The site on this Rhodopseudomonas toxin posed a problem of mixed chemistry. Its largely helical surface set a tryptophan and several aliphatic side chains among acidic, basic and amide groups, with a short stretch of strand alongside. A binder had to cover the nonpolar patches while leaving their polar neighbours with hydrogen-bond partners or access to water. The binder examined was an antibody Fv, numbered sequentially along each chain. All structures and binding outcomes described here came from computation, and none was measured.

Target sequence: MARKFRLSEQAEADLNSIWRYIASADVRAANGQIDRLTEAMDLLAEAPLAGRARPEFGAQLRSFFLRGYTIFYVVTPGGIEIARVLHERMDIDPADFS

Starting design: VH: QVQLQESGPGLVKPSETLSLTCTVSGGSISSGSYFWGWIRQPPGKGLEWIGSIHYSGSTLYNPSLKSRVTISVDTSKNQFSLKMNSMTAADTAVYYCARNYFTLSGSRRLTRENYVDYWGQGTLVTVSS VL: QSALTQPPSVSGAPGQRVAISCTGSSANIGAGNGVHWYQQLPRTAPKLLIYGNNKRPSGVPDRFSGSQSGTSASLVITGLQPEDEADYFCQSLDSNGYTFVFGTGTKVTVL

Predicted complex (target, then binder):
Amino acid sequence: MARKFRLSEQAEADLNSIWRYIASADVRAANGQIDRLTEAMDLLAEAPLAGRARPEFGAQLRSFFLRGYTIFYVVTPGGIEIARVLHERMDIDPADFS
Amino acid sequence: QVQLQESGPGLVKPSETLSLTCTVSGGSISSGSYFWGWIRQPPGKGLEWIGSIHYSGSTLYNPSLKSRVTISVDTSKNQFSLKMNSMTAADTAVYYCARNYFTLSGSRRLTRENYVDYWGQGTLVTVSS
Amino acid sequence: QSALTQPPSVSGAPGQRVAISCTGSSANIGAGNGVHWYQQLPRTAPKLLIYGNNKRPSGVPDRFSGSQSGTSASLVITGLQPEDEADYFCQSLDSNGYTFVFGTGTKVTVL
């Protein structure tokens, strides 16, 4: 079975917010950014240790930076679960992951 | 509840420009969640998307029509408009204005959802000598 | 813009089940684009019937249901009623992620 990513509810909401923010100026750019993020999530599901360990935010939490956004995820038996997708300019708080 | 109403001439001569306006009531055109679109239907035929506009002025056009279509928005009047140049008999259709909603959904596989949640009543435009 | 393929017509007696197929490709439905359905009663504007493959807006009876699998989608009407006689159109997005692609339309006739 291929390894897969799964979005948490919060990560799904994060991607919607990202899309709506970009799309108000350029829908093509918004679609492109979502595609790049989800392609990265597919790659991380196959190579879960490619991201940086982030124990300061959670014991099993890892992160991967792509084009102004950070993907936060945990490794699961079937792949990964995406916890958050946050813009590089946002303050990051351990509560963002509870 | 949001309502959309098309207005404009019902008859256009070949080679001339169609101008239609959609007036939005019961809601604001300046809502950041929506695009405002034009869709047409030749008599007895299917639907064709013409284009959409965000209240910020950002536009999307059907690539097959892009060269002769301009969509604009007037937020002070709560209206958006369609201009289509070089009309021919093939452009005879009912023209609808529309409100489009877009969202992403799904936890394993993201699905792009972009659909019309409110349609105008439609206005028949005939292109005839 | 390519169209999604629907049967030109389907029919059923009151109370019966009818299904309308919507056939696309890997470029549209299969590219992660949702499928939506519109009902167009005679001489009226279309109305949203199903969105996001299988979701019903408020006010749409539960005898209307949608599904999507692979590159195709289906609208099912159970308990067919005379007022369901209409044209039905599916809609998705093209491969560019923003152009609406409509189905060819299906006329439902109630016998």

In the starting model, heavy-chain CDR-H3 supplied most of the contacts. Heavy-chain F102 and L104 lay against target W19, and L104 also reached target L15, N16 and I34. Heavy-chain R112 formed a salt bridge with target D35, while heavy-chain R108 sat near the like-charged target R6. CDR-H1 and CDR-H2 met target W19, S24 and V27, and light-chain CDR-L3 met target R28 and N31. Each mutant was built on, and compared with, the best design up to that point, here called the working design.

Heavy-chain H54F, in CDR-H2, gave a predicted interface far better than that of the starting design. The histidine had rested against target S24 alone, whereas the phenylalanine covered target A23 as well. Heavy-chain S56 also settled against target S24, although heavy-chain Y101 lost its hydrogen bond to target R20. A wholly nonpolar ring probably suited the alanine methyl group and the surrounding helix surface better than an imidazole, which is costlier to remove from water. This mutant became the working design.

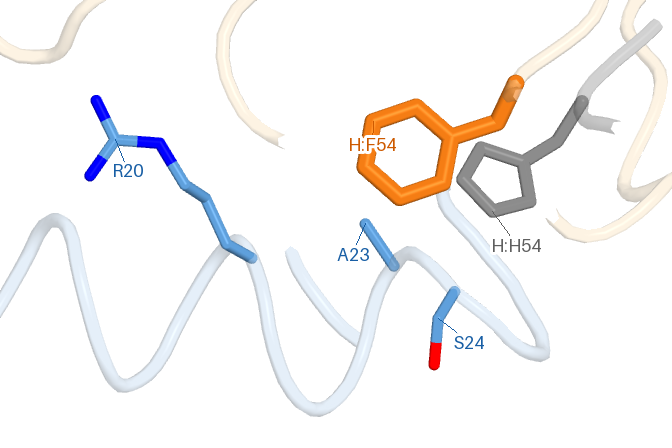
Heavy-chain H54F is shown with target R20, A23 and S24, with the old side chain gray, the new one orange and target residues blue, as in all close-ups. Throughout, dashed lines are the polar contacts of just the one model drawn; the text counts only contacts that most of the models share.

With heavy-chain F102W + light-chain Y98T, predicted affinity decreased. At position 102 in CDR-H3, tryptophan lay against target W19 just as phenylalanine had. In CDR-L3, the tyrosine had both packed against and hydrogen-bonded to target R28, whereas the shorter threonine only grazed target R28 and N31. The pair thus gave up an arginine contact without finding a new partner, but the cost could not be assigned to either substitution from this mutant. It was discarded.

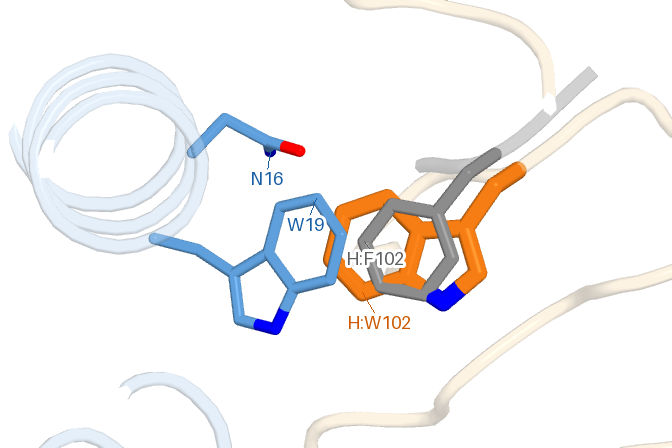
Heavy-chain F102W is shown with target N16 and W19.

The computed outcome of heavy-chain S58G + F102W was strongly negative for binding. The serine, in CDR-H2, had brushed the target from A23 to V27, and glycine kept no lasting contact there. Heavy-chain W102 again leaned on target W19. Glycine may have loosened the loop, but the faint contacts it removed did little to explain so large a decline. Neither substitution was kept.

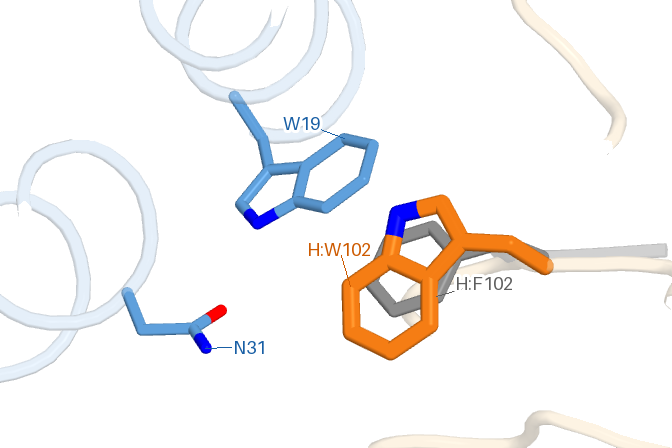
Heavy-chain F102W is shown with target W19 and N31.

Heavy-chain F102W alone produced a modelled interface far worse than that of the working design. This substitution was therefore sufficient for a large loss, and it could have accounted for both preceding results. Since either ring packed against target W19, the contacts did not reveal the cause. One plausible reading was that the larger indole fitted poorly in a space suited to a phenyl ring. Phenylalanine was retained.

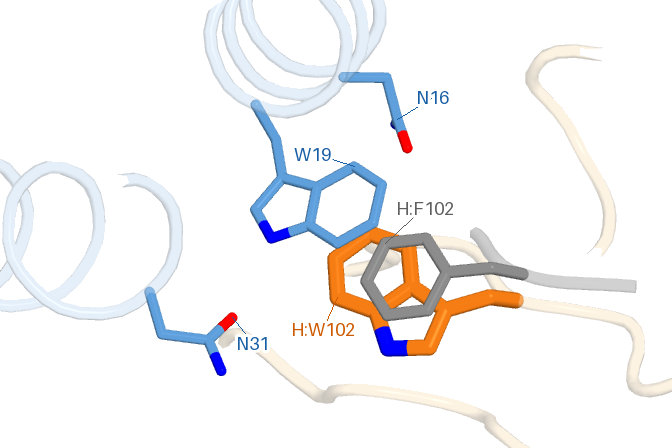
Heavy-chain F102W is shown with target N16, W19 and N31.

Following heavy-chain L104F, in CDR-H3, expected affinity fell sharply. Phenylalanine preserved the backbone hydrogen bond to target N16 and the packing against target N16, W19 and I34, but no longer reached target L15. Heavy-chain R112 also lost a hydrogen bond to the backbone of target N31, and the departure of heavy-chain R108 from target R6 brought no net benefit. In this background, the branched leucine apparently fitted between the target side chains better than a flat ring did, and it was kept.

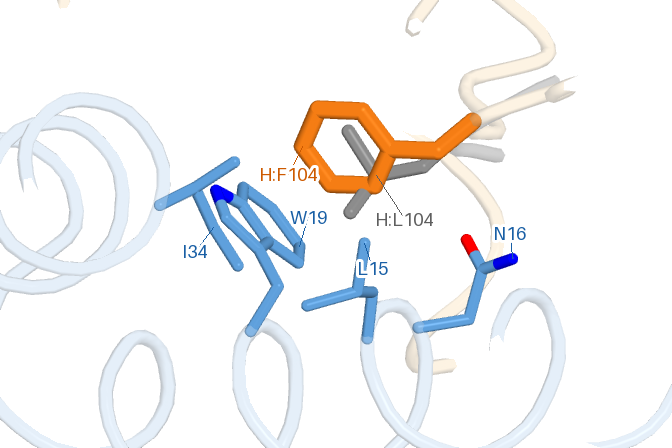
Heavy-chain L104F is shown with target L15, N16, W19 and I34.

Heavy-chain F102W + R108Q was computed to be strongly unfavorable. Glutamine at position 108 in CDR-H3 removed the positive charge near target R6 and made only glancing contact with target F5 and R6. Heavy-chain W102 remained against target W19. Any relief of repulsion was evidently too small to offset the tryptophan, so the result said little about glutamine itself. The working design was unchanged.

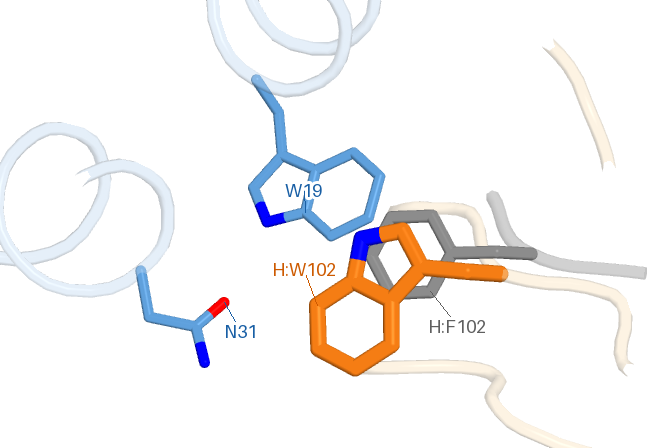
Heavy-chain F102W is shown with target W19 and N31.

For heavy-chain T103W + R108Q, the predicted interface was better than that of the working design. The threonine, in CDR-H3, had hydrogen-bonded to target N16. Tryptophan instead spread over target E12 and N16 and hydrogen-bonded to E12, as an indole can by combining a broad face with an NH donor. Glutamine again removed the like-charge pairing with target R6 and only skimmed target F5. The gain came despite the loss of a backbone hydrogen bond between heavy-chain S107 and target L7. Both substitutions were chemically reasonable, neither was tested alone, and both were carried forward.

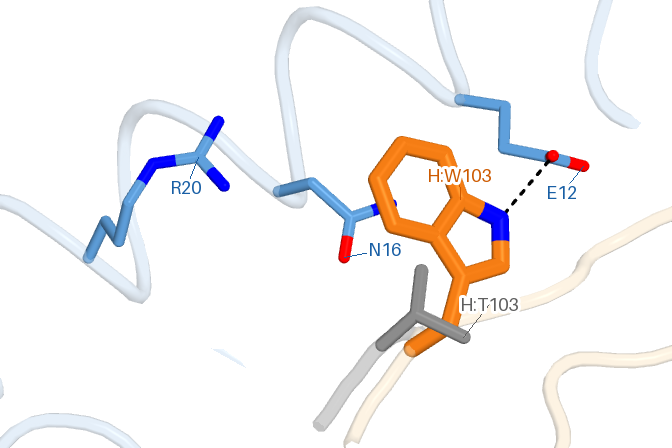
Heavy-chain T103W is shown with target E12, N16 and R20.

Predicted affinity dropped steeply after heavy-chain F54H + Q108T. In the working design, the phenylalanine now covered target W19, A23 and S24, while the restored histidine contacted only S24. Threonine, like glutamine, made slight contact with target F5, and heavy-chain W103 lost its hydrogen bond to target E12. Given the earlier result for H54F alone, the reversion was the likelier cause, although a contribution from threonine was not excluded. The mutant was set aside.

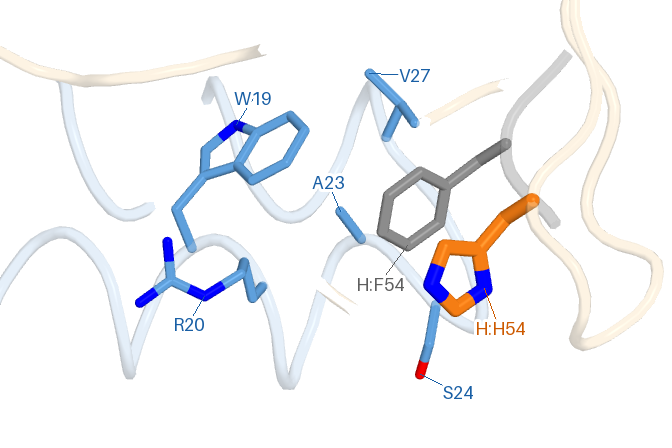
Heavy-chain F54H is shown with target W19, R20, A23, S24 and V27.

Heavy-chain S58M + L104Y had a strongly negative computed effect on binding. Methionine replaced the light touch of serine with packing against target W19, A23 and S24. Tyrosine hydrogen-bonded to target W19 and kept most of the leucine contacts, but lost target L15. The binder also shifted on the target: heavy-chain F35 left target W19 and V27, and heavy-chain F54 left target S24, while heavy-chain L60, W103 and S107 found new contacts. The added bulk seemed to have displaced established packing, and neither substitution was adopted.

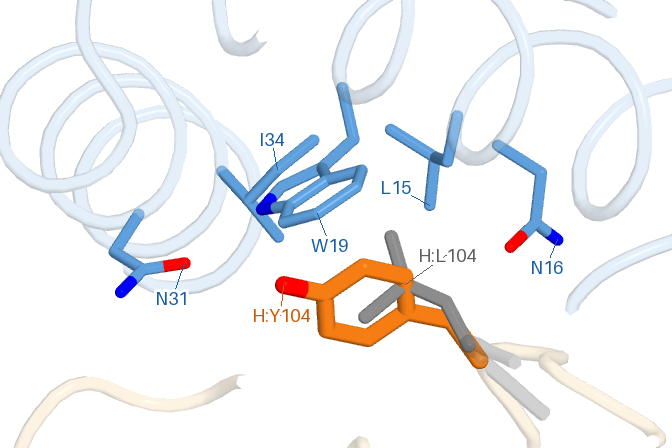
Heavy-chain L104Y is shown with target L15, N16, W19, N31 and I34.

The modelled interface of heavy-chain W103K + L104Y was about equal to that of the working design. Lysine gave up the tryptophan's packing and hydrogen bond at target E12 and only brushed target N16. Tyrosine stopped packing against target L15 and N16, but held target W19 and I34, kept the backbone bond to N16 and hydrogen-bonded to target N31. Heavy-chain S107 regained its backbone bond with target L7, against which heavy-chain L110 also packed. These gains may have balanced the losses, so neither tryptophan at 103 nor leucine at 104 appeared indispensable. With no advantage, the pair was not retained.

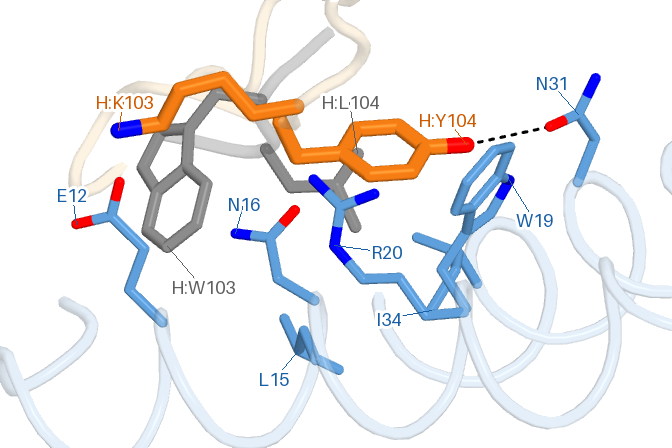
Heavy-chain W103K + L104Y is shown with target E12, L15, N16, W19, R20, N31 and I34.

Heavy-chain F102V lowered the expected affinity. Valine still contacted target W19, but heavy-chain L104 lost target L15 and heavy-chain L110 lost target T38, while the backbone bond from heavy-chain S107 to target L7 returned. The smaller side chain may have supported the loop less well. Because both a larger and a smaller residue had fared worse, position 102 appeared to call for a close match in size and shape, and phenylalanine stayed.

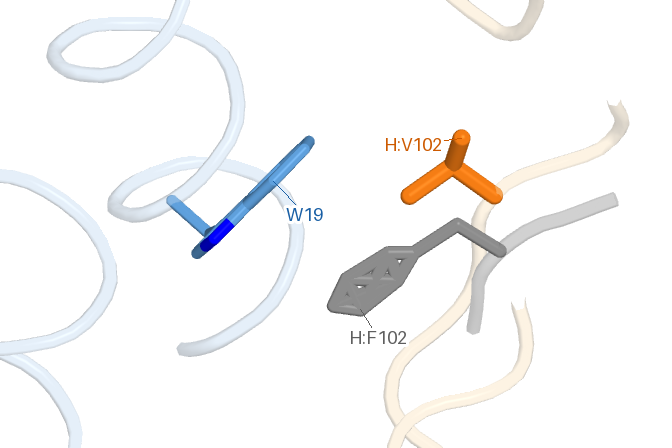
Heavy-chain F102V is shown with target W19.

The computed outcome of heavy-chain F35S, in CDR-H1, was negative for binding. Phenylalanine had spanned target W19 and V27, whereas serine made no persistent contact. Heavy-chain Y101 and W103 picked up target R20 and heavy-chain S107 bonded to target L7, but heavy-chain L104 and L110 lost packing against target N16 and T38, respectively. The new contacts apparently could not replace a ring covering two nonpolar side chains. The substitution was rejected.

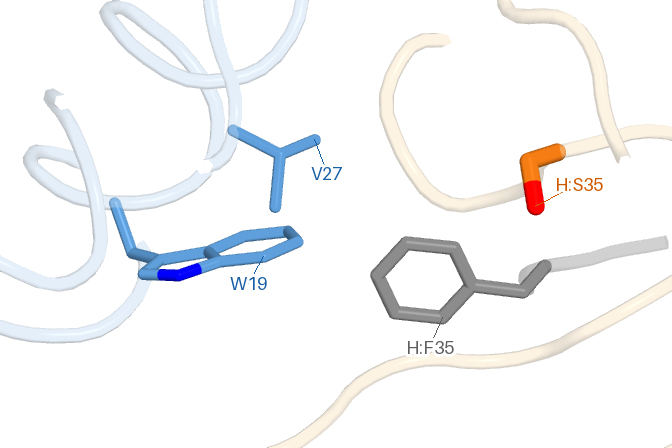
Heavy-chain F35S is shown with target W19 and V27.

Heavy-chain R112M, in CDR-H3, gave a predicted interface worse than that of the working design. Arginine had formed a salt bridge with target D35 and a hydrogen bond to the backbone of target N31. Methionine, long but uncharged, could make neither and simply rested against N31. The reappearance of the bond between heavy-chain S107 and target L7 did not compensate. This part of the site seemed to favor a cationic hydrogen-bond donor, and arginine was kept.

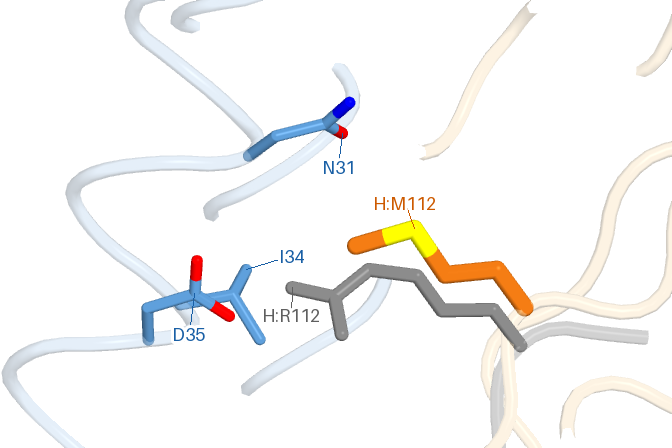
Heavy-chain R112M is shown with target N31, I34 and D35.

With heavy-chain W103E + S105H, modelled affinity declined. Glutamate removed the indole's contacts with target E12 and N16 and placed a negative charge beside E12. Histidine at 105, also in CDR-H3, touched target E12 as lightly as serine had. Hydrogen bonds gained from heavy-chain S107 to target L7 and from heavy-chain R112 to target N31 were not enough. Charge repulsion was a plausible cause, since the lysine mutant had held level, but each carried a different second substitution. The working design stood.

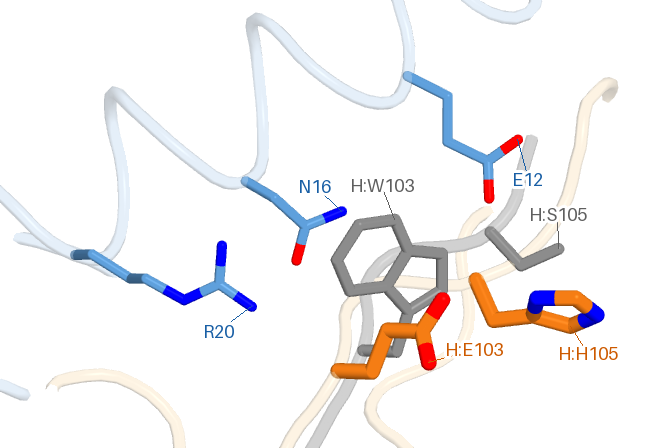
Heavy-chain W103E + S105H is shown with target E12, N16 and R20.

Heavy-chain L60Q + S107G was computed to be favorable for binding. The leucine, in CDR-H2, had packed against target V27, whereas glutamine only skirted target V27 and N31. Glycine in CDR-H3 kept a faint contact with target R6 and lost the serine's equally faint one with target E12. The gains lay elsewhere: heavy-chain S33 hydrogen-bonded to target R20, and heavy-chain S58 packed against target V27. Heavy-chain S56 moved its hydrogen bond from the backbone of target S24 to that of A23, and heavy-chain F54 left S24. The benefit may therefore have come from a small reseating of the loops, which could not be traced to either substitution. Both entered the working design.

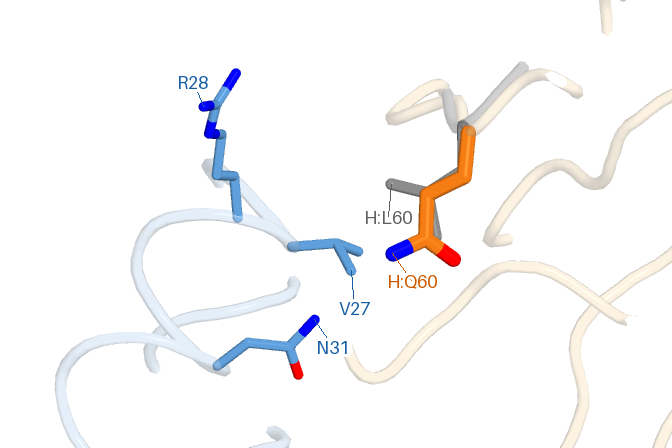
Heavy-chain L60Q is shown with target V27, R28 and N31.

The predicted interface of heavy-chain G32E + W103I was far worse than that of the working design. Glutamate in CDR-H1 kept the glycine's backbone hydrogen bond to target R20 but added no salt bridge. Isoleucine lost the packing and hydrogen bond at target E12 and only grazed target N16 and R20. Heavy-chain S33 released target R20, and heavy-chain F54 left target W19 and V27. Contacts regained at target S24 and R20 apparently did not offset these losses, which could have stemmed from either substitution. The pair was discarded.

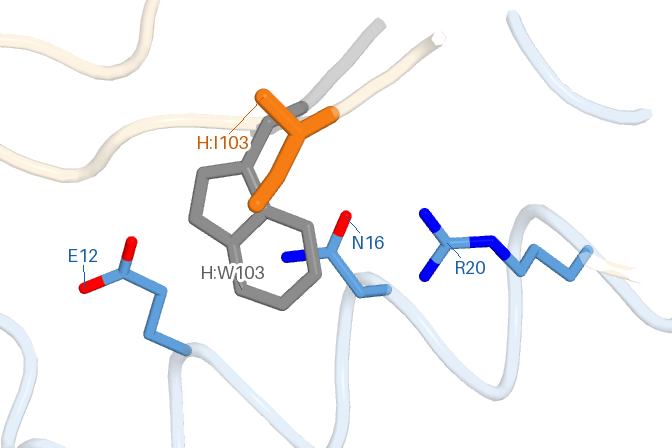
Heavy-chain W103I is shown with target E12, N16 and R20.

After heavy-chain Q60Y, expected affinity was essentially maintained. Tyrosine packed against target V27 and R28 and hydrogen-bonded to target N31, where glutamine had made only marginal contact. Heavy-chain Y55 also met target S24, heavy-chain T59 bonded through its backbone to target R28, and light-chain Y98 bonded to target N31. The richer contacts did not explain the flat result, though the cost of removing polar groups from water may have cancelled their value. Glutamine was retained.

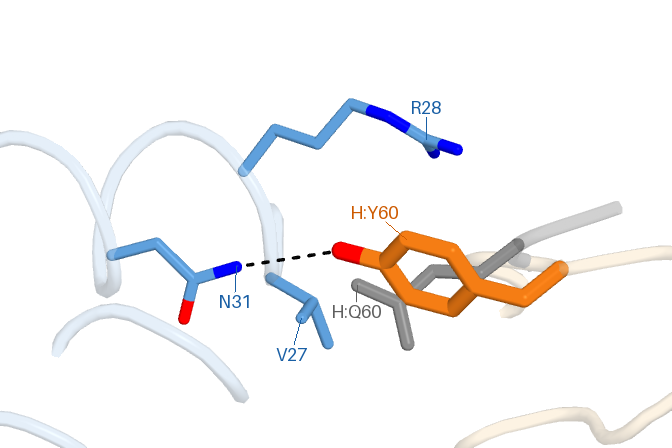
Heavy-chain Q60Y is shown with target V27, R28 and N31.

The best design overall carried heavy-chain H54F + L60Q + T103W + S107G + R108Q, with the light chain unaltered. It was predicted to bind far better than the starting design, and its interface was modelled with confidence.

Final design: VH: QVQLQESGPGLVKPSETLSLTCTVSGGSISSGSYFWGWIRQPPGKGLEWIGSIFYSGSTQYNPSLKSRVTISVDTSKNQFSLKMNSMTAADTAVYYCARNYFWLSGGQRLTRENYVDYWGQGTLVTVSS VL: QSALTQPPSVSGAPGQRVAISCTGSSANIGAGNGVHWYQQLPRTAPKLLIYGNNKRPSGVPDRFSGSQSGTSASLVITGLQPEDEADYFCQSLDSNGYTFVFGTGTKVTVL

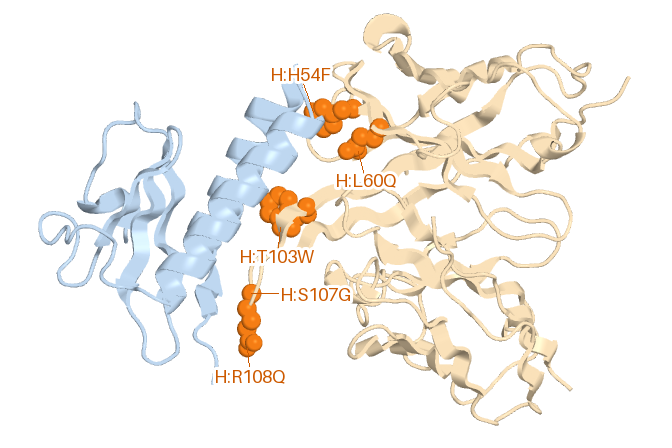
The final complex is shown with the target in pale blue, the binder in pale orange and the side chains that differ from the start as orange spheres.

Taken together, the predictions favored a closely fitted nonpolar cover over target W19, A23 and V27, supplied by phenylalanines at heavy-chain positions 35, 54 and 102. Leucine at heavy-chain 104 extended this cover to target L15 and I34, and tyrosine matched it only when accompanied by W103K. Around this core, the predictions favored arginine at heavy-chain 112 opposite target D35 and, on evidence from paired substitutions, tryptophan at heavy-chain 103 against target E12 and N16 and a neutral residue at heavy-chain 108 near target R6. Small residues at heavy-chain 32, 33, 56 and 58 provided hydrogen bonds to target R20 and the nearby backbone, while heavy-chain 60 accepted glutamine or tyrosine about equally.

The predictions disfavored tryptophan or valine at heavy-chain 102, histidine at 54, serine at 35, phenylalanine at 104 and methionine at 112. Less certainly, they argued against an acid beside target E12 and against added bulk that shifted the binder off its established packing. Additional contacts did not reliably improve predicted binding, and the fit around target W19 appeared to matter more than their number.